Engineer: The target is UPF0297 protein SAMN04487771_101015 from Eubacteriales.

Target sequence: MGDIMDTQYFRAVQDQKKMEVADVIRQVYEALTEKGYNPINQLVGYIMSGDPTYITSYKSARSLIMKVERDEIVEELMKAYVETKLS

Starting nanobody, numbered sequentially along the chain: DVQLVESGGGLVQPGGSLRLSCAASGFTSSLDEMSWFRQAPGKEREFIGAIDLSDGTIYYADSEKGRFTISRDNSKNTLYLQMNSLRPEDTAVYYCAARDIGGLGGTGGYEYWGQGTLVTVSS

A model of the two together, with the target as the first chain:
Amino acid sequence: MGDIMDTQYFRAVQDQKKMEVADVIRQVYEALTEKGYNPINQLVGYIMSGDPTYITSYKSARSLIMKVERDEIVEELMKAYVETKLS
Amino acid sequence: DVQLVESGGGLVQPGGSLRLSCAASGFTSSLDEMSWFRQAPGKEREFIGAIDLSDGTIYYADSEKGRFTISRDNSKNTLYLQMNSLRPEDTAVYYCAARDIGGLGGTGGYEYWGQGTLVTVSS
């Protein structure tokens, strides 16, 4: 019971949420890079200020970044830093 | 340098319409994006929408409900904001802003700002 279909659905939803944050970061980074911005500067500006206008409108990147919380973005970035620089 | 000058603000009755203009001059060839913002007294600045100057695509704030329309003229140096069905809550100073490709913007990630034009919606 709590059967195989329910378990697979729950895992698919969780996997989609995790991919959603990483995919948003990737797409926003790519949009900023394609337009010629320094993507680190613009992402830092957004994260520190909370002002999404730091992110280009190109390819709807501004709308995409607003679909995730800033703390989710920071957490993902910090995990990557811990895994590559502190291990 | 880029200069932005807004015009078209004024007093209008509820239900009325206004068209704001933003004229851009100077080194406009490197501009990536132009935008409209507004700021009501005592409130934070609010993004209305933007135009990508390379392909003409227009992006509106998610909160925008279709009363406002952004457009530009063929010269691509003038941005318009058509405001319809105006309400007292639309009373604010309206600002035009622009950014270069790769620029570190000032307020709100935009480097260039106009002086603003006041729109008052009142009986």
């Amino acid at each position: 019971m709590g059967d195989i279909m329910d378990t697979q659905y729950f895992r698919a939803v969780q996997d989609q949420k995790k991919m959603e944050v990483a995919d948003v970061i990737r797409q926003v980074y790519e949009a900023l890079t394609e337009k010629g911005y320094n993507p680190i500067n613009q992402l830092v500006g957004y994260i520190m200020s909370g002002d999404p206008t730091y992110i280009t409108s190109y390819k709807s990147a501004r709308s995409l970044i607003m679909k995730v919380e800033r703390d989710e973005i920071v957490e993902e970035l910090m995990k990557a830093y811990v895994e590559t620089k502190l291990s | 340098d880029v200069q932005l000058v807004e015009s078209g603000g004024g007093l209008v009755q509820p239900g009325g319409s206004l068209r704001l203009s933003c004229a851009a001059s100077g080194f406009t060839s490197s501009l990536d994006e132009m935008s409209w913002f507004r700021q009501a007294p005592g409130k934070e600045r609010e993004f209305i929408g933007a135009i990508d100057l390379s392909d003409g695509t227009i992006y509106y704030a998610d909160s925008e409900k279709g009363r406002f329309t952004i457009s530009r003229d063929n010269s691509k140096n003038t941005l318009y904001l058509q405001m319809n069905s105006l309400r007292p809550e639309d009373t604010a100073v309206y600002y035009c802003a622009a950014r270069d490709i790769g620029g570190l913007g000032g307020t709100g990630g935009y480097e260039y700002w106009g002086q603003g034009t006041l729109v008052t919606v009142s009986s």

Analyst: All structures and changes in binding here are computed predictions, not measurements.

Engineer: The first design is Asp52Leu + Leu104Val. The binder's Asp52, in CDR2, forms a salt bridge with target Lys35, and its Leu104, in CDR3, rests against target Asn41. What happens?

Analyst: It is expected to be a much weaker binder than the start, which remains the running best. No reliable pose emerges. Leucine may suit the polar surroundings of position 52 poorly, though the shorter valine could also contribute.

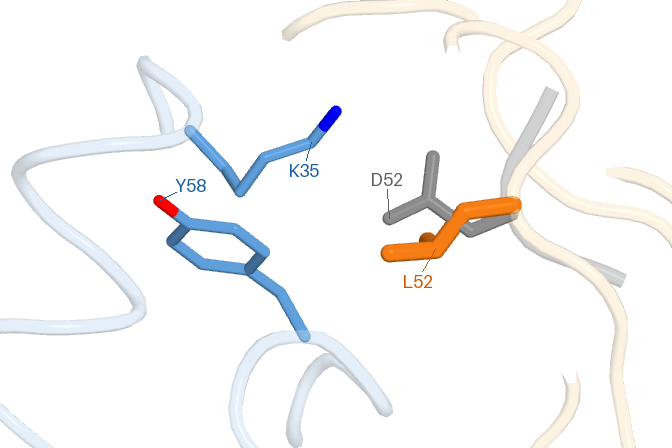
Asp52Leu near target Lys35 and Tyr58, with the old side chain gray, the new one orange and target residues blue. These views use one predicted model apiece and draw its polar contacts as dashes; the discussion ignores those that don't recur across predictions.

Engineer: What about Tyr59Phe + Arg99Ser? Tyr59 in CDR2 touches target Ser57. Arg99 in CDR3 lies against target Tyr37 and hydrogen-bonds to it and to the backbone of target Thr53.

Analyst: A weaker binder is expected, with no dependable placement. Serine is probably too short to replace arginine's bonds, but the lost tyrosine hydroxyl cannot be assessed separately.

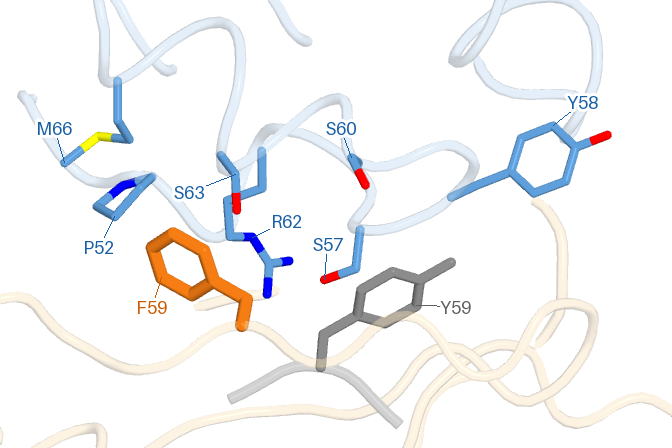
Tyr59Phe with target residues including Ser57, Arg62, Ser63 and Met66.

Engineer: And Thr107Pro + Tyr110Phe, in CDR3? Thr107 has no consistent contact, while Tyr110 sits against target Thr53 and hydrogen-bonds to target Arg62.

Analyst: Predicted binding is about the same, so neither is kept. Phe110 still meets target Thr53, suggesting that the ring matters more than its hydroxyl. Elsewhere, bonds form to target Ser63 and Tyr54, and one to target Ser57 disappears.

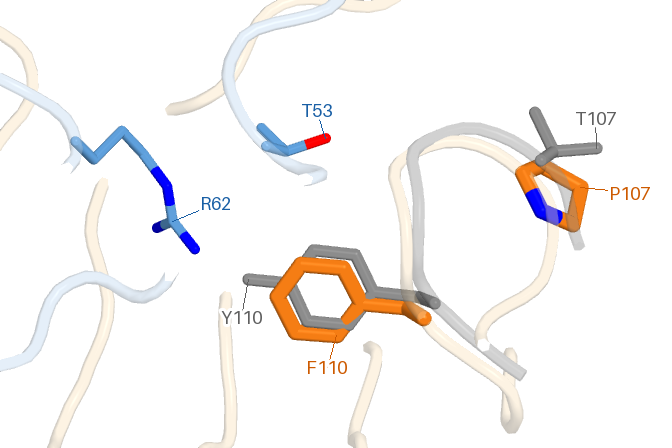
Thr107Pro + Tyr110Phe with target Thr53 and Arg62.

Engineer: How does Glu33Gln + Arg99Leu fare? Glu33 in CDR1 makes a salt bridge with target Arg62 and bonds to the backbone of target Ser57. Arg99 bonds to target Tyr37 and Thr53.

Analyst: This is expected to be a far weaker binder, and its pose is uncertain. Glutamine lacks the charge for a salt bridge and leucine's side chain cannot hydrogen-bond, so either loss could be responsible.

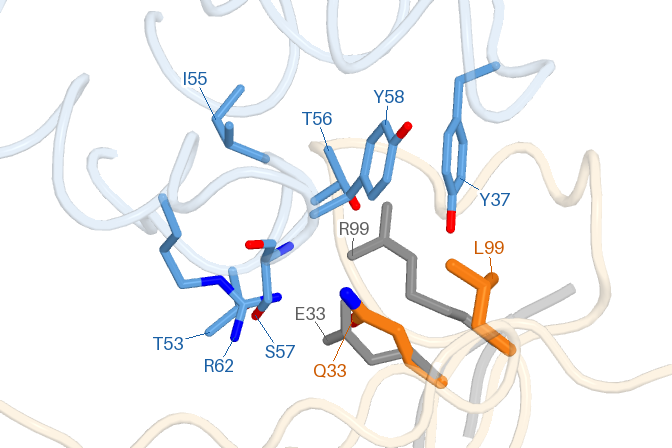
Glu33Gln + Arg99Leu overlaid on the earlier pose, near target Tyr37, Thr53, Ser57 and Arg62.

Engineer: Take Ile101Pro + Gly103Ala, in CDR3. Ile101 only grazes target Lys35, Gly36 and Tyr37, and Gly103 brushes target Tyr37 and Gln42.

Analyst: Expected binding hardly moves, and the start stays the running best. Pro101 settles against target Gly36 and Tyr37, but binder Asp32 loses its salt bridge to target Lys35. The gain and loss may cancel.

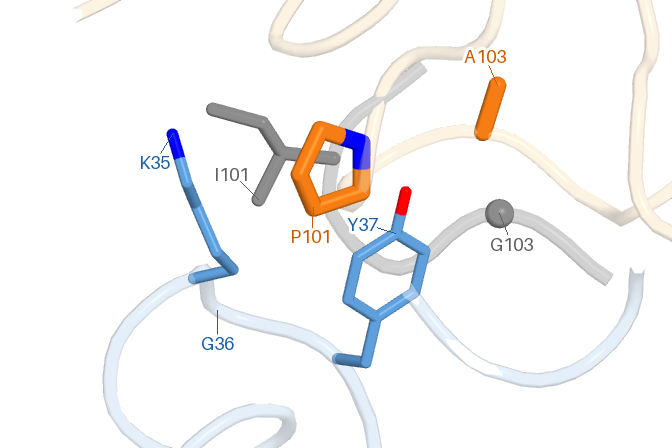
Ile101Pro + Gly103Ala with target Lys35, Gly36 and Tyr37.

Engineer: What comes of Asp52Asn + Thr57His, in CDR2? Asp52 pairs with target Lys35, and Thr57 has no stable partner.

Analyst: This design is expected to be a stronger binder and becomes the running best, with both mutations carried forward. The pose shifts. Asn52 hydrogen-bonds to target Ser57 and nestles against it and target Tyr58. His57 touches target Ser57 and Ser60, bonding to the latter. Binder Ser54 and Asp55 now reach target Tyr58, and binder Asp32 bonds to target Thr56. Neutral polar groups seem to suit this hydroxyl-rich target loop well enough to outweigh the lost salt bridge, though neither mutation can be credited alone.

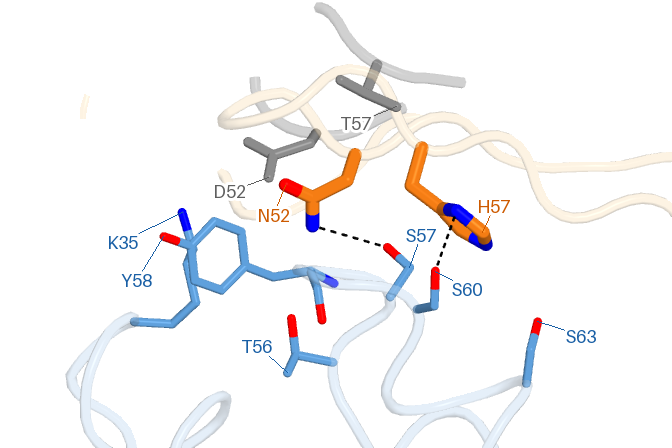
Asp52Asn + Thr57His with target Lys35, Ser57, Tyr58 and Ser60.

Engineer: What does Tyr110Arg do? In the running best, this CDR3 tyrosine leans on target Thr53.

Analyst: The result is expected to be a much weaker binder, with no trustworthy pose. Arginine removes the aromatic ring and brings positive charge near target Arg62, so lost packing and repulsion are both plausible causes.

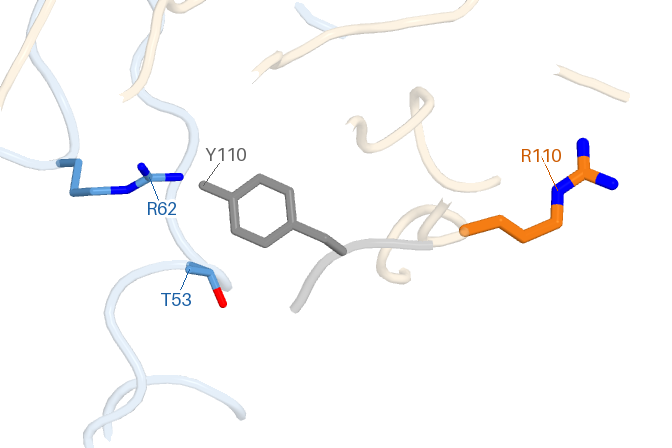
Tyr110Arg superimposed on the earlier pose, beside target Thr53 and Arg62.

Engineer: And Leu31Ile, in CDR1, where leucine scarcely reaches target Lys35?

Analyst: No real change in binding is predicted, so leucine stays. Ile31 has no lasting contact, and although several contacts rearrange elsewhere, this side chain appears peripheral.

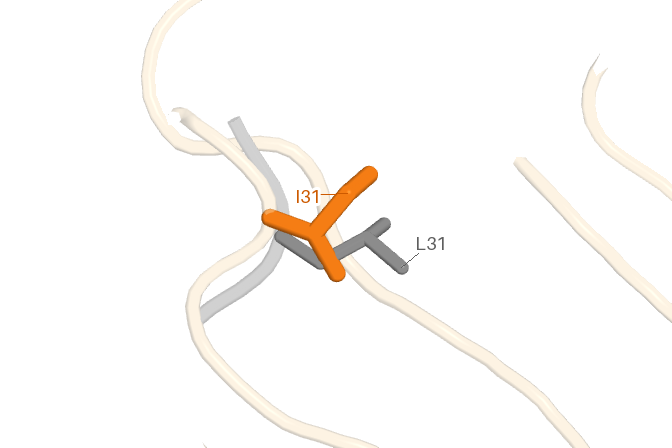
Leu31Ile, with no target residue close enough to be drawn.

Engineer: How about Glu33Asp? Binder Glu33 hydrogen-bonds to target Ser57 and forms the salt bridge with target Arg62.

Analyst: It is expected to bind about equally well, and Glu33 is retained. Asp33 makes both interactions, which suggests that the site tolerates a shorter side chain when the carboxylate remains.

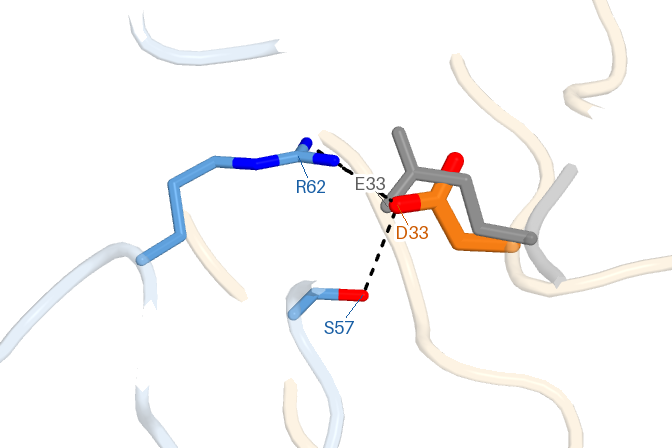
Glu33Asp with target Ser57 and Arg62.

Engineer: Consider Asp55Asn + Arg99Tyr. Asp55 in CDR2 contacts target Tyr58 and bonds to the backbone of target Lys59. Arg99 bonds to target Tyr37 and the backbone of target Thr53.

Analyst: A far weaker binder is expected, without a clear pose. A rigid tyrosine may fail to reproduce arginine's bonds, and neutralizing Asp55 could reduce attraction near target Lys59. The two effects cannot be separated.

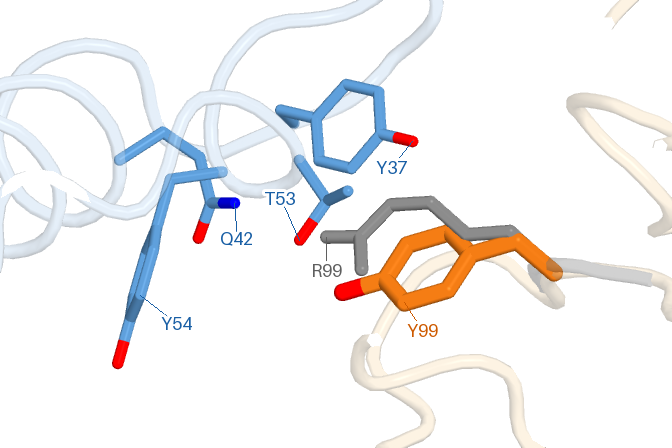
Arg99Tyr overlaid on the earlier pose, among target Tyr37, Gln42, Thr53 and Tyr54.

Engineer: What about Gly103Ser? This CDR3 glycine has no persistent target contact in the running best.

Analyst: With serine, the design is expected to be a stronger binder, and it becomes the running best. Ser103 only skims target Tyr37 and Gln42, so its own contacts explain little. The backbones of binder Gly102 and Gly105 gain bonds to target Lys35 and Gln42 respectively, while binder Ile101 and Thr107 lose some contacts. Serine may act by favoring a different loop shape.

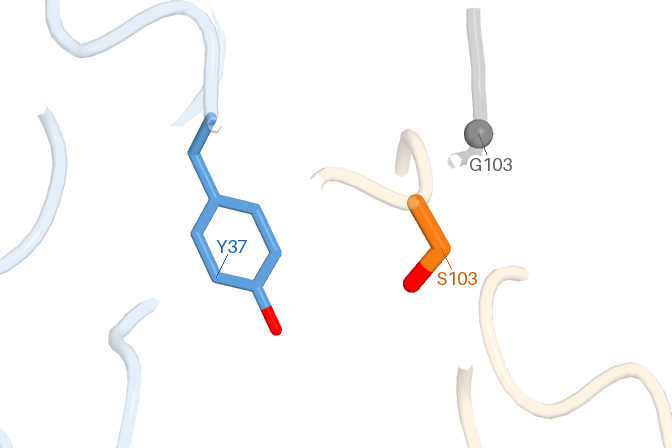
Gly103Ser beside target Tyr37.

Engineer: And Asp32Gly + Tyr110Phe? Asp32 in CDR1 lies against target Lys35 and Tyr37, forms a salt bridge with the lysine, and hydrogen-bonds to target Tyr37 and Thr56. Tyr110 touches target Thr53.

Analyst: That design is expected to be a much weaker binder, and it cannot be placed reliably. Glycine removes Asp32's side-chain network, making it the likelier cause, since Phe110 is tolerated in an earlier pairing.

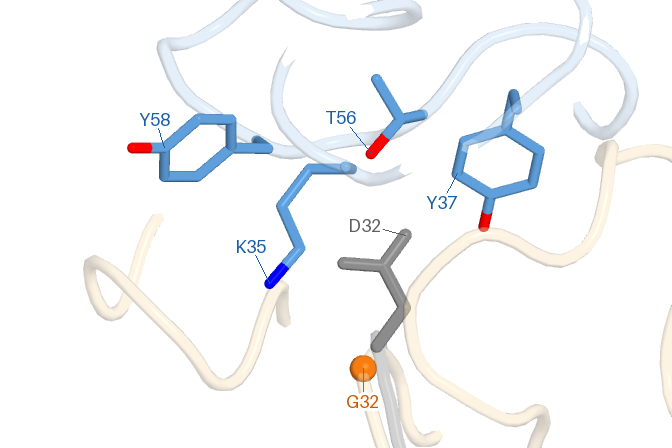
Asp32Gly superimposed on the earlier pose, with target Lys35, Tyr37, Thr56 and Tyr58.

Engineer: How does Ser54Tyr + Asp55Gln do? Both CDR2 residues touch target Tyr58. Ser54 also bonds to target Lys35, and Asp55 to the backbone of target Lys59.

Analyst: The prediction is a far weaker binder with an unresolved pose. Both side chains grow, so they may crowd a turn where short polar groups fit.

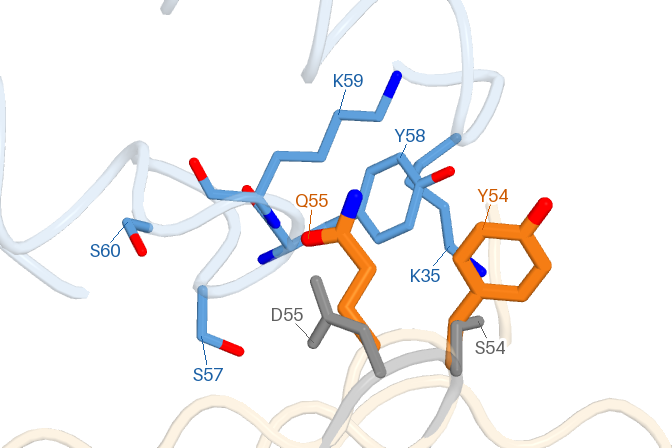
Ser54Tyr + Asp55Gln overlaid on the earlier pose, near target Lys35, Tyr58 and Lys59.

Engineer: Take Glu33Ala + Gly102Gln. Glu33 engages target Ser57 and Arg62, and Gly102 in CDR3 shares a backbone-to-backbone hydrogen bond with target Lys35.

Analyst: It too is expected to be a much weaker binder, with no convincing pose. Alanine removes the carboxylate that glutamate and aspartate both offer, and glutamine might distort the loop at position 102. Either could account for it.

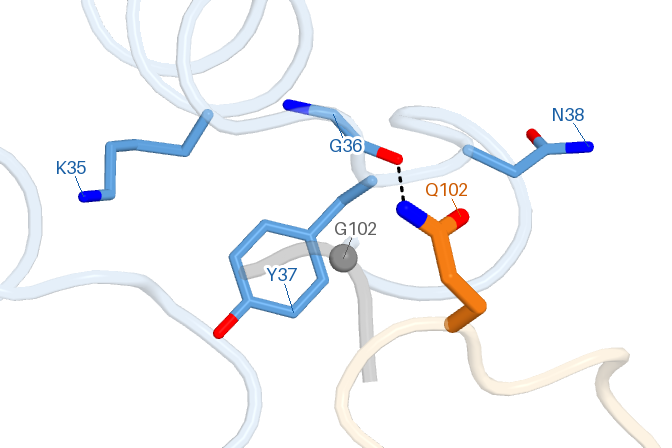
Gly102Gln with target Lys35, Gly36, Tyr37 and Asn38.

Engineer: What does Asp32Tyr do? The aspartate has its salt bridge to target Lys35 and hydrogen bonds to target Tyr37 and Thr56.

Analyst: This mutation alone is expected to make a far weaker binder. The new contacts are uncertain, but a bulky neutral ring probably cannot replace a compact acid among those three partners.

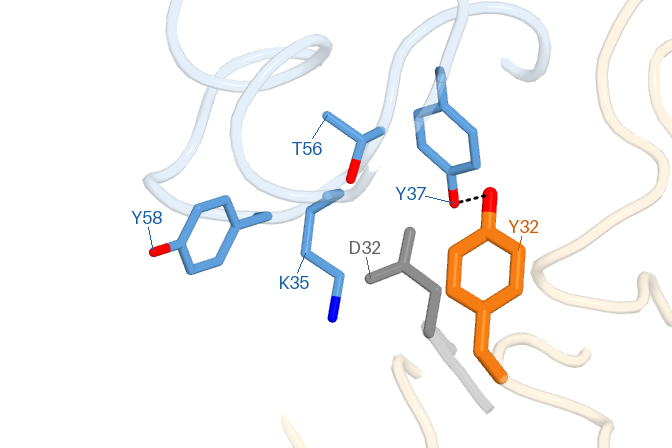
Asp32Tyr with target Lys35, Tyr37, Thr56 and Tyr58.

Engineer: And Gly106Gln + Thr107Gly, in CDR3? Gly106 lightly brushes target Asp51, Thr53 and Tyr54. Thr107 bonds through its backbone to target Asp51 and Thr53, and through its hydroxyl to that same aspartate.

Analyst: Predicted binding is essentially unchanged, so neither is carried forward. Gln106 bonds to the backbone of target Gly36 and Asn38 and rests on target Tyr37, while Gly107's backbone bonds to target Gln42. The loop seems to trade one set of contacts for a comparable one.

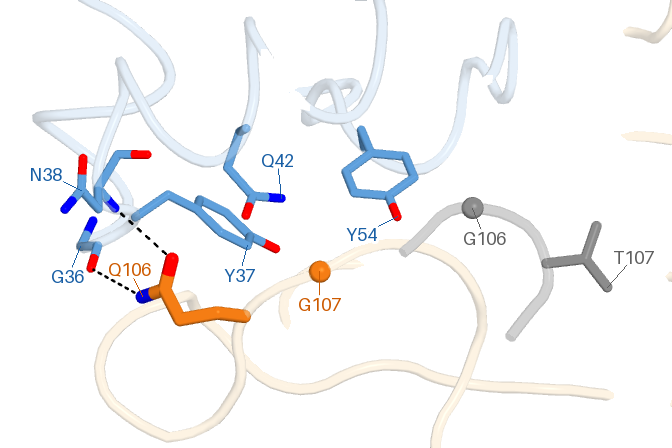
Gly106Gln + Thr107Gly, with the old binder overlaid on the new pose, near target Gly36, Tyr37, Asn38 and Gln42.

Engineer: What about Asp55Thr + Gly105Asn? Asp55 contacts target Tyr58 and Lys59, and the backbone of Gly105, in CDR3, bonds to target Gln42.

Analyst: A much weaker binder is expected, and no pose is well supported. Asparagine may not fit where glycine approaches the target, or threonine may fail to replace Asp55's bond.

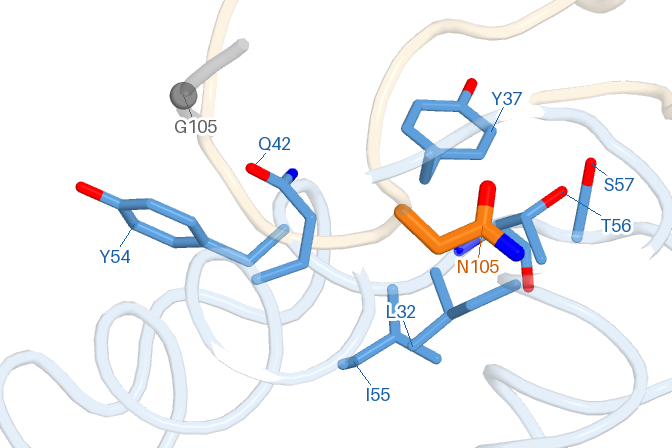
Gly105Asn superimposed on the earlier pose, among target residues including Tyr37, Gln42 and Tyr54.

Engineer: How does Asp100Leu + Ile101Ala fare, in CDR3? Asp100 has only a glancing contact with target Tyr37, and Ile101 sits against target Lys35.

Analyst: It is expected to be a stronger binder and becomes the running best. Leu100 still only grazes target Tyr37, and Ala101 still meets target Lys35, so the contacts do not explain the gain or show which mutation supplies it.

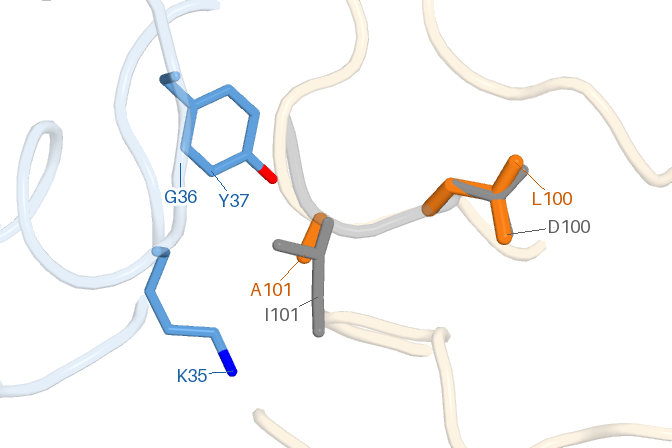
Asp100Leu + Ile101Ala with target Lys35, Gly36 and Tyr37.

Engineer: Which design is best overall?

Analyst: The one carrying Asp52Asn + Thr57His + Asp100Leu + Ile101Ala + Gly103Ser. It is expected to be a much stronger binder than the start, and its interface is predicted with confidence.

Its sequence: DVQLVESGGGLVQPGGSLRLSCAASGFTSSLDEMSWFRQAPGKEREFIGAINLSDGHIYYADSEKGRFTISRDNSKNTLYLQMNSLRPEDTAVYYCAARLAGSLGGTGGYEYWGQGTLVTVSS

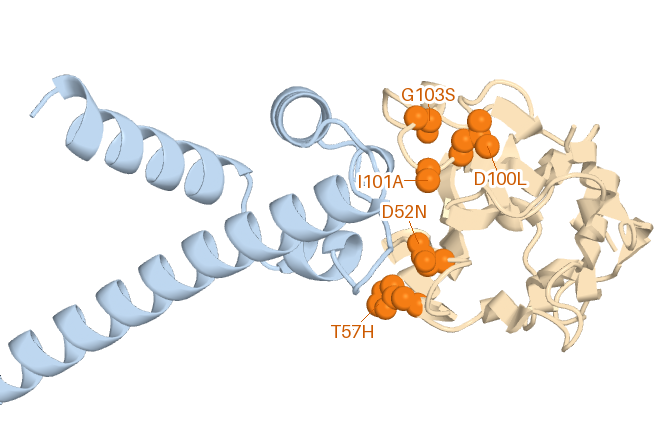
The whole final complex, with the target pale blue, the binder pale orange and side chains that differ from the start as orange spheres.

Engineer: What does this target want from a binder?

Analyst: The predictions favor two acids in CDR1: Asp32 facing target Lys35, Tyr37 and Thr56, and glutamate or aspartate at position 33 facing target Ser57 and Arg62. In CDR2 they favor Asn52 and His57 together along the target's Ser57 to Ser63 stretch, with short polar Ser54 and Asp55 against target Tyr58. Binder Tyr59 adds packing against target Arg62, Ser63 and Met66.

In CDR3 they favor keeping Arg99, which bonds to the backbone of target Thr53, and an aromatic ring at position 110, which joins framework Phe47 against that threonine. Much of this loop's remaining contact comes through the backbone at positions 102, 105 and 107. Ser103 and the Leu100 and Ala101 pair are also favored, possibly for indirect reasons.

The clearest things to avoid in the binder are tyrosine at 32 and arginine at 110. On less direct evidence, from paired mutations, the predictions also disfavor removing the acids at 32, 33 or 55, replacing Arg99, putting leucine at 52, or adding bulk at 54, 102 or 105.